Student: The target is a bacterial DUF2004 domain-containing protein: MPSYTLPYFGTINSENLEEYYEVDAEVNGKVVQIDLNFEANTLSLENFERVKSFIENIEKFDQNNHAYIQQNFEGEQDGTVKEYVDFHLDELGDDFLAHIGISNSIDKTQQFLNKLYLTRIGLYPDGKYDTSYFAVFDYTVNSELSDQLMVVKTDHQGHLDHLSWES

The starting design is an 81-residue minibinder: MARKRYPVLITALINKKTGEIRRVGVRLLDDPDDKEIVIVPDNYEVIEFEASSSIPSSGSIKRDKRRLQDMVYPMVMKLLQ

Co-folded model of the target and the binder:
């Protein structure tokens, strides 16, 4: 049976895929869940190479995503990132902010944005669930205290599709 | 991997001023620990509906819940925008 080897996941049978695979991987010094989600039970070699190349570049994509988040905040007055940040600053209050290490200073927003870290990457190489994007990156400021995610969705080359606030 | 079926509540927060969807969430109806803390800012409208969705299970309810969100997000966006 033809097989394909991916970083972290090992050898996968490309002619009899499971619907779902997951691993924990170290990305920029943190443990991140990476999962693969397939609609079909086969995948072309070309699409496997896209998955492999994507996984090999996750650290760079994580850096790019932080820039996407910062740019959205700076460029859109009532944009998605601003609303996500405002929710945490206004509705969860000073006790939450203190727990995640944000001091009461003139730039609480920038401190908040600097606390965002990657927890999970979901890959959709064949458009499962009718998705048009290849990857879903989940960011949080504290996975135990907030169920609210800043989500970055990209194509297979890490180019931004859109940002979303999800829970 | 075994599949697991979850009854879910899907919520969307819609900015009343722009009509844009600003948050999409999923809550597991059968999990008593998955309580939604409903803080809806004044300028938002809430749309909610229930569904029953099946996914391959990781053995972790938290991880399964996140992937249910991935399943429903594109459907919500197509339906409402």
């Amino acid at each position: 049976m033809p097989s394909y080897t991916l970083p972290y996941f090992g050898t996968i049978n490309s002619e009899n895929l499971e619907e779902y695979y997951e691993v924990d991987a170290e990305v920029n010094g943190k443990v991140v869940q990476i999962d693969l989600n397939f609609e079909a039970n086969t995948l072309s070699l070309e699409n496997f190479e896209r998955v492999k190349s994507f996984i090999e570049n996750i650290e760079k994509f994580d850096q790019n995503n932080h820039a996407y988040i910062q740019q959205n905040f700076e460029g859109e007055q009532d944009g998605t990132v601003k609303e996500y940040v405002d929710f945490h600053l206004d509705e969860l209050g000073d006790d939450f902010l203190a727990h995640i290490g944000i001091s009461n200073s003139i730039d609480k927003t920038q401190q908040f944005l600097n606390k965002l870290y990657l927890t999970r990457i979901g890959l959709y190489p064949d458009g499962k669930y009718d998705t048009s994007y290849f990857a879903v990156f989940d960011y949080t400021v504290n996975s135990e205290l907030s169920d609210q995610l800043m989500v970055v969705k990209t194509d297979h080359q890490g180019h931004l599709d859109h940002l979303s606030w999800e829970s | 991997m075994a599949r697991k079926r979850y009854p879910v509540l899907i919520t969307a927060l819609i900015n009343k001023k722009t009509g844009e969807i600003r948050r999409v969430g999923v809550r597991l109806l059968d999990d008593p620990d998955d309580k939604e803390i409903v803080i809806v800012p004044d300028n938002y409208e809430v749309i909610e509906f229930e569904a029953s969705s099946s996914i391959p299970s990781s053995g972790s309810i938290k991880r399964d819940k996140r992937r249910l969100q991935d399943m429903v997000y594109p459907m919500v966006m197509k339906l409402l925008q």

How does it sit on the target?

Tutor: Every structure here, like every gain, loss or tie, is computed rather than measured. The binder's second strand pairs with the target, Val24 making backbone hydrogen bonds to target Trp165 and Ser167. Binder Arg22 and Tyr44 engage Glu83 on a target helix. The binder's own helix lies across the target's strands, presenting Arg63, Arg66, Asp70 and Tyr73.

Student: What happens with Tyr44 to Asn and Met71 to Phe?

Tutor: This candidate ranks lower, so the start remains our working design. Tyr44, on the third strand, hydrogen-bonds to target Glu83, which the shorter Asn hardly reaches. Helix residue 71 rests against target Tyr129 as either Met or Phe. Lost reach is a plausible cause, but neither replacement is isolated.

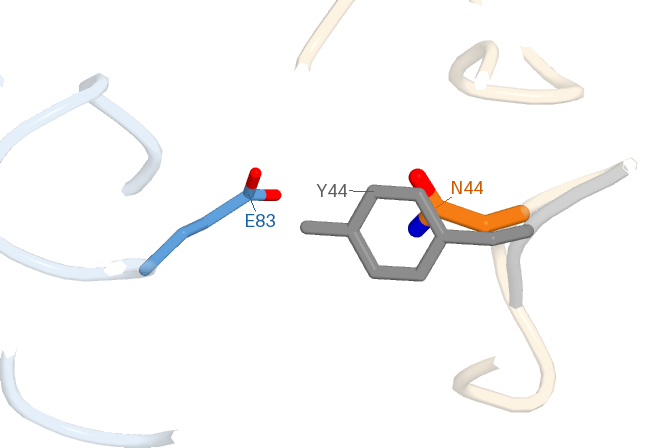
Tyr44 to Asn beside target Glu83, with the old side chain gray, the new one orange and target residues blue. Only one of the repeated predictions is pictured each time, with dashes for its possible hydrogen bonds; only those that persist from model to model count as bonds in the text.

Student: And Lys65 to Gly with Tyr73 to His?

Tutor: The pair ranks far lower and is dropped. Both sit in the helix, where Lys65 only grazes target Ser167, while Tyr73 hydrogen-bonds to target His162 and lies against Ser164 and Glu166. The candidate cannot be placed reliably, so its contacts are unknown. Glycine may destabilize the helix, and histidine may fill tyrosine's place poorly.

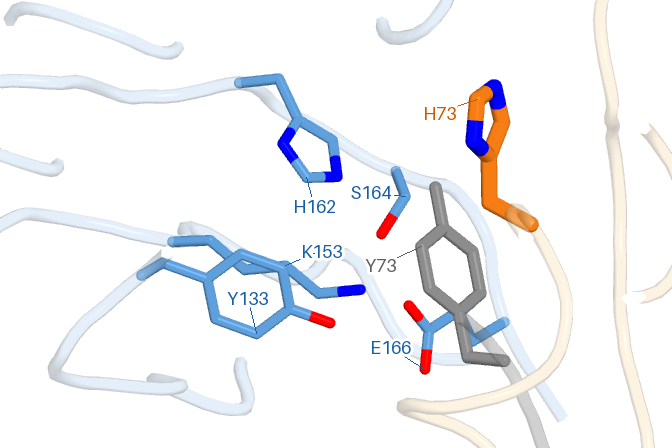
Tyr73 to His, laid onto the earlier design's pose, near target His162, Ser164 and Glu166.

Student: How about Arg23 to Gln and Arg63 to Lys?

Tutor: They are predicted to be neutral and are not kept. On the second strand, Gln23 preserves arginine's contacts with target Gln148 and Trp165, adding a hydrogen bond to Ser167. In the helix, Lys63 retains the salt bridge to target Glu22 but loses the one to Asp24.

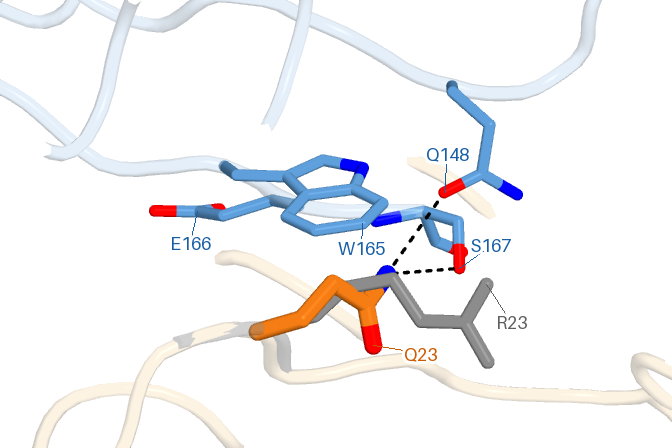
Arg23 to Gln among target Gln148, Trp165, Glu166 and Ser167.

Student: What about Met1 to Phe with Tyr73 to Val?

Tutor: That candidate underperforms in silico and is set aside. Met1, at the binder's tip, touches target Tyr20, whereas Phe finds no lasting partner. Val73 still meets target Glu166 but gives up His162 and Ser164. Valine lacks tyrosine's reach and hydroxyl, though either replacement could be responsible.

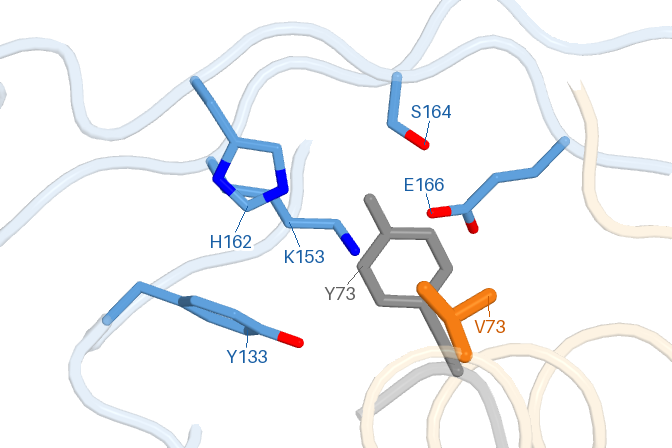
Tyr73 to Val near target His162, Ser164 and Glu166.

Student: What does Val26 to Arg do?

Tutor: It is predicted to be strongly deleterious, so Val stays. This second-strand position goes from brushing target Ser167 to making a backbone hydrogen bond with it, while binder Pro56 and Arg67 lose contacts with target Tyr20. Those changes don't explain so large a drop. Perhaps a long, charged side chain suits this strand less than a compact, branched one.

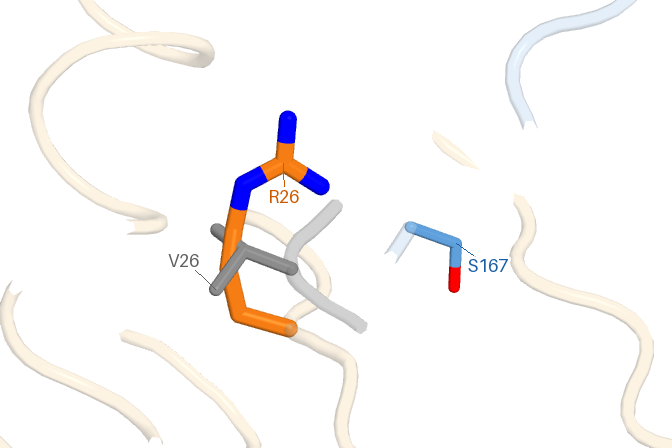
Val26 to Arg beside target Ser167.

Student: And Ile39 to Tyr with Ile55 to Leu?

Tutor: They rank level with the working design, which stays unchanged. Ile39, in a loop, leans on target Glu91, and Tyr keeps that contact while adding a hydrogen bond. On the third strand, Ile55 skims target Tyr129, while Leu has no consistent contact. An extra hydrogen bond need not bring a gain.

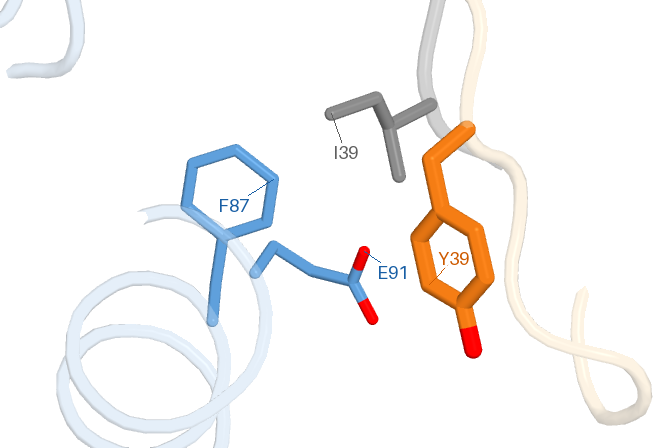
Ile39 to Tyr near target Phe87 and Glu91.

Student: How do Arg22 to Tyr and Pro74 to Phe fare?

Tutor: By the model, this candidate is much less likely to bind, and it is discarded. Arg22, on the second strand, forms a salt bridge with target Glu83 and hydrogen-bonds to Thr80 and the Asp78 backbone. Tyr still bonds to Glu83 and touches target Trp165, but loses the charge and those other partners. In the helix, Phe74 nestles against target Tyr124, Tyr129, Thr131 and Tyr133, where proline made little contact. Losing arginine's network may outweigh that packing, or the added bulk may itself hurt.

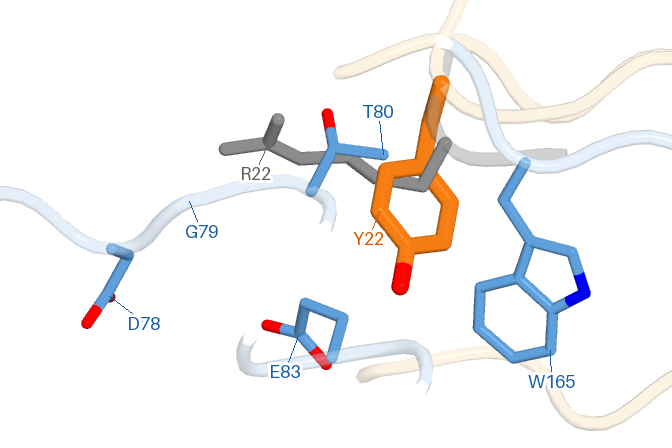
Arg22 to Tyr with target Asp78, Thr80, Glu83 and Trp165.

Student: What about Lys78 to Gln?

Tutor: The predicted effect is neutral, and Lys remains. This helix residue loses its salt bridge to target Asp130, and Gln finds no steady substitute. That charge pair with a target loop appears dispensable.

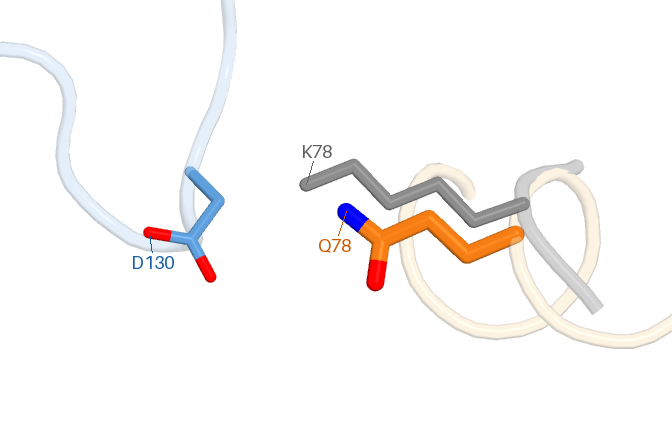
Lys78 to Gln beside target Asp130.

Student: And Arg23 to His?

Tutor: It ranks higher and becomes the working design. His keeps the hydrogen bond to target Gln148 and the packing on Trp165, while also bonding to Ser167 and resting against Glu166. Gln23 reached Ser167 too, in a neutral candidate, so the ring's fit against the target strand is the likelier explanation.

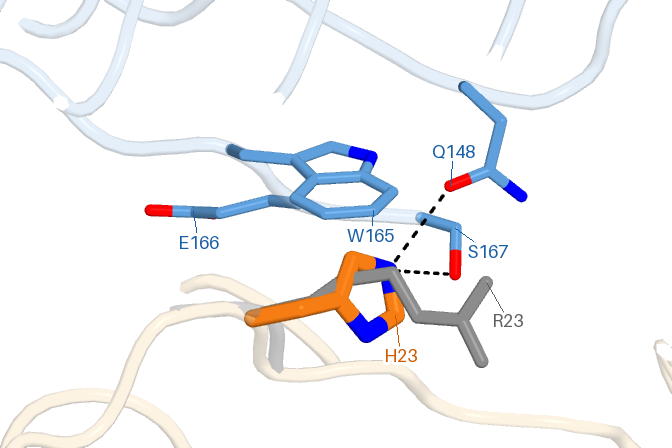
Arg23 to His among target Gln148, Trp165, Glu166 and Ser167.

Student: What comes of Arg66 to Tyr with Arg67 to Gln?

Tutor: Together they outperform the His23 design in silico, and both helix replacements are carried forward. Arg66 forms salt bridges with target Asp138 and Glu166 but sits close to the target's positive Arg120. Tyr gives up both the bridges and the repulsion, keeps packing on target Arg120, Asp138 and Leu149, and adds Gln33 and Thr119. Gln67 still touches target Tyr20, but its hydrogen bond goes to Tyr129 instead. Either replacement, or both, could account for the gain.

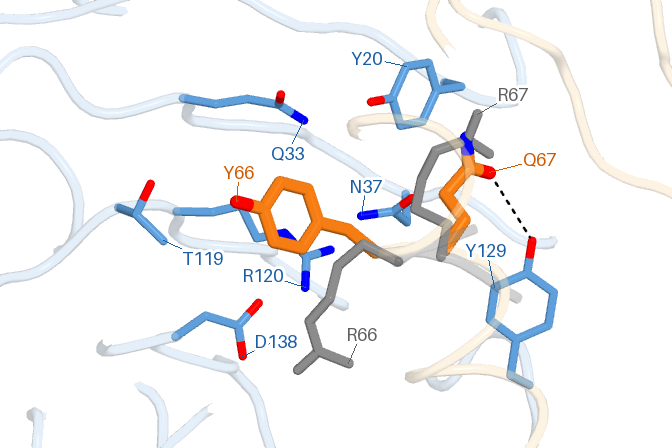
Arg66 to Tyr and Arg67 to Gln with target Tyr20, Gln33, Thr119, Arg120, Tyr129 and Asp138.

Student: How does Gln69 to Ile compare?

Tutor: It ranks about the same and is not adopted. This helix position trades a hydrogen bond to the backbone of target Ser167 for packing against Glu166, apparently an even exchange.

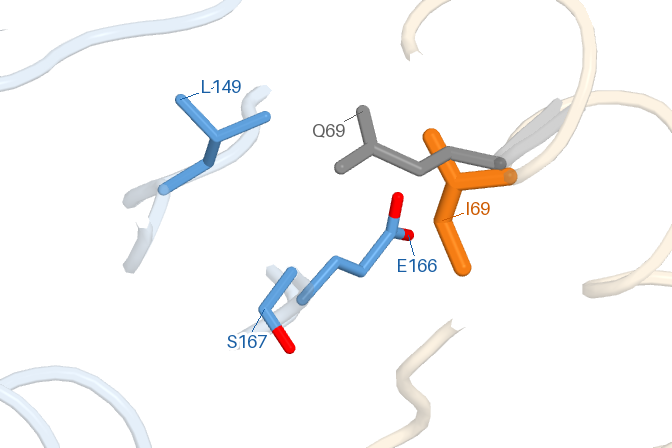
Gln69 to Ile near target Leu149, Glu166 and Ser167.

Student: What about Tyr73 to His by itself?

Tutor: It ranks far lower, so Tyr stays. Tyrosine hydrogen-bonds to target His162 and covers Ser164 and Glu166, whereas with histidine there is again no trustworthy placement. This time the replacement is isolated. Alongside the Val73 candidate, it suggests that the site needs tyrosine's larger ring or far-reaching hydroxyl.

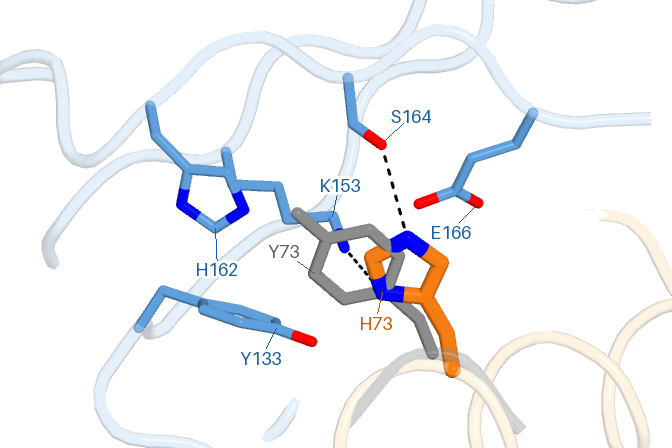
Tyr73 to His with target Tyr133, Lys153, His162, Ser164 and Glu166.

Student: And Arg63 to Lys alone?

Tutor: By the model, it is about as likely to bind, and Arg is retained. Lys keeps the salt bridge to target Glu22 and contact with Gln33, but loses the Asp24 bridge and the Gln33 hydrogen bond. Either positive side chain seems adequate for this acidic patch.

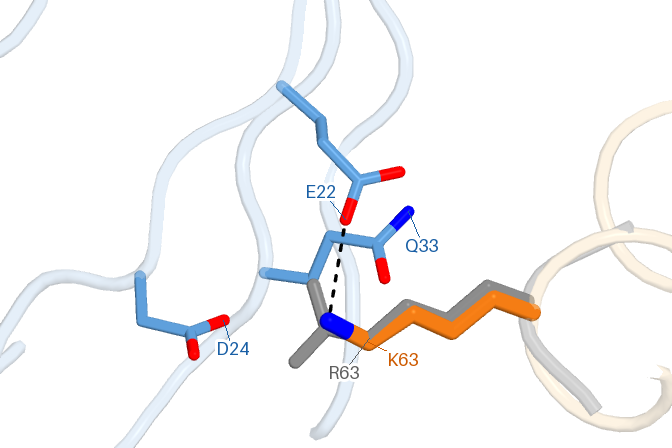
Arg63 to Lys facing target Glu22, Asp24 and Gln33.

Student: What happens with Tyr66 to Arg plus Gln69 to Ile?

Tutor: The combination is predicted to be neutral, leaving the working design as it is. Arg66 regains its bridges to target Asp138 and Glu166, along with the like charge of Arg120 nearby. Ile69 lies against target Glu166 and Ser167 without glutamine's hydrogen bond. Since Ile69 alone is also neutral, Tyr66 appears replaceable here. That hints at a role for Gln67 in the earlier gain, without proving it.

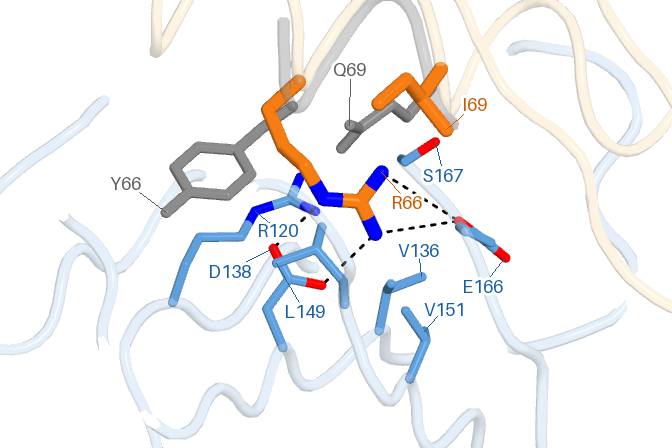
Tyr66 to Arg and Gln69 to Ile near target Arg120, Asp138, Leu149, Glu166 and Ser167.

Student: How about Met71 to Lys?

Tutor: It ties in silico and is not kept. Lys rests on target Tyr129 as Met does, probably using the hydrocarbon stretch of its side chain.

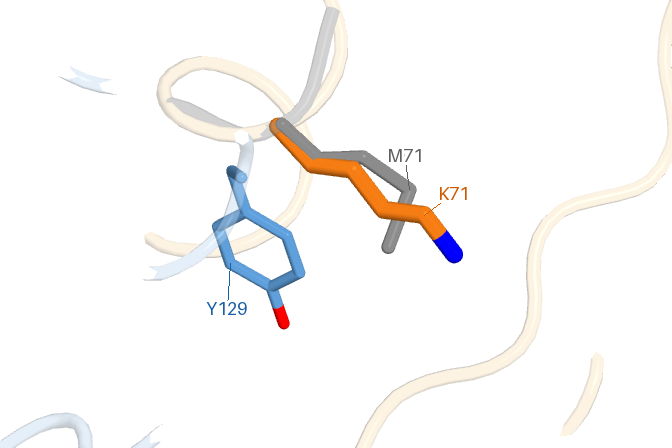
Met71 to Lys beside target Tyr129.

Student: And Val72 to Ala?

Tutor: The ranking is essentially unchanged, and Val stays. Neither side chain makes lasting contact with the target from this helix position. Neighboring Tyr73 loses its packing on target Ser164 and Glu166 at no evident cost, so its bond to His162 may matter more.

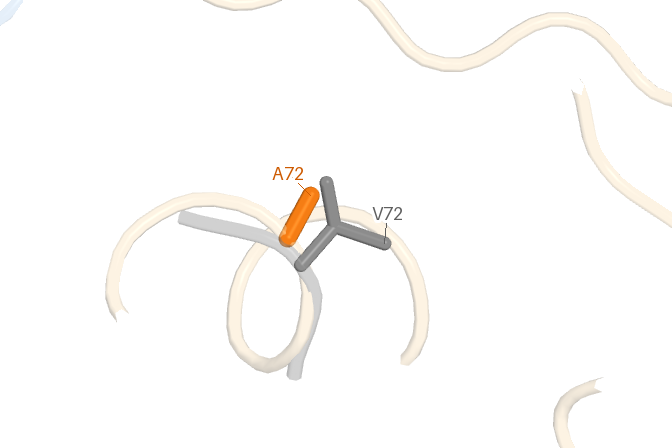
Val72 to Ala, with no target residue close enough to be drawn.

Student: Which design comes out best overall?

Tutor: The one carrying Arg23 to His, Arg66 to Tyr and Arg67 to Gln. It ranks higher than the start, and its predicted interface is confident. Its sequence is: MARKRYPVLITALINKKTGEIRHVGVRLLDDPDDKEIVIVPDNYEVIEFEASSSIPSSGSIKRDKYQLQDMVYPMVMKLLQ

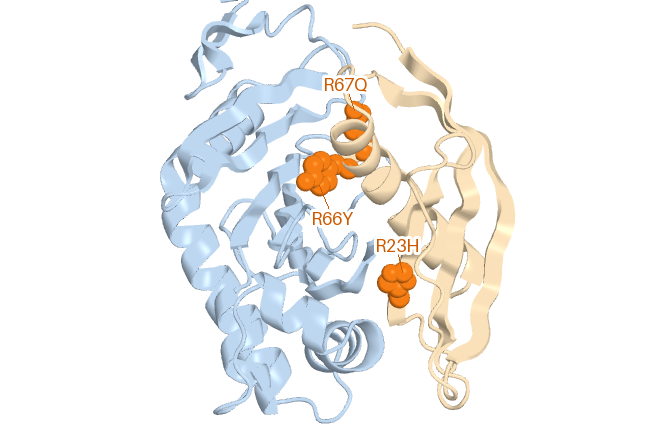
The whole final complex, with the target pale blue, the binder pale orange and side chains that differ from the start as orange spheres.

Student: So what does this target want from a binder?

Tutor: The predictions favor a strand that pairs with target Trp165 and Ser167 through Val24 and Val26, with histidine at binder position 23. They also favor keeping the long, polar Arg22 and Tyr44 directed at target Glu83, though that evidence comes from paired replacements.

On the binder's helix, the clearest preference is Tyr73, reaching target His162. Tyr66 with Gln67 is favored as a pair, and position 63 accepts either Arg or Lys. Positions 39, 55, 69, 72 and 78 tolerate the replacements tried, and 71 tolerates Lys.

The model disfavors histidine at 73 and arginine at 26 most clearly. It also cautions against trading the polar network around target Glu83 for extra packing, since more contacts alone do not mean stronger predicted binding.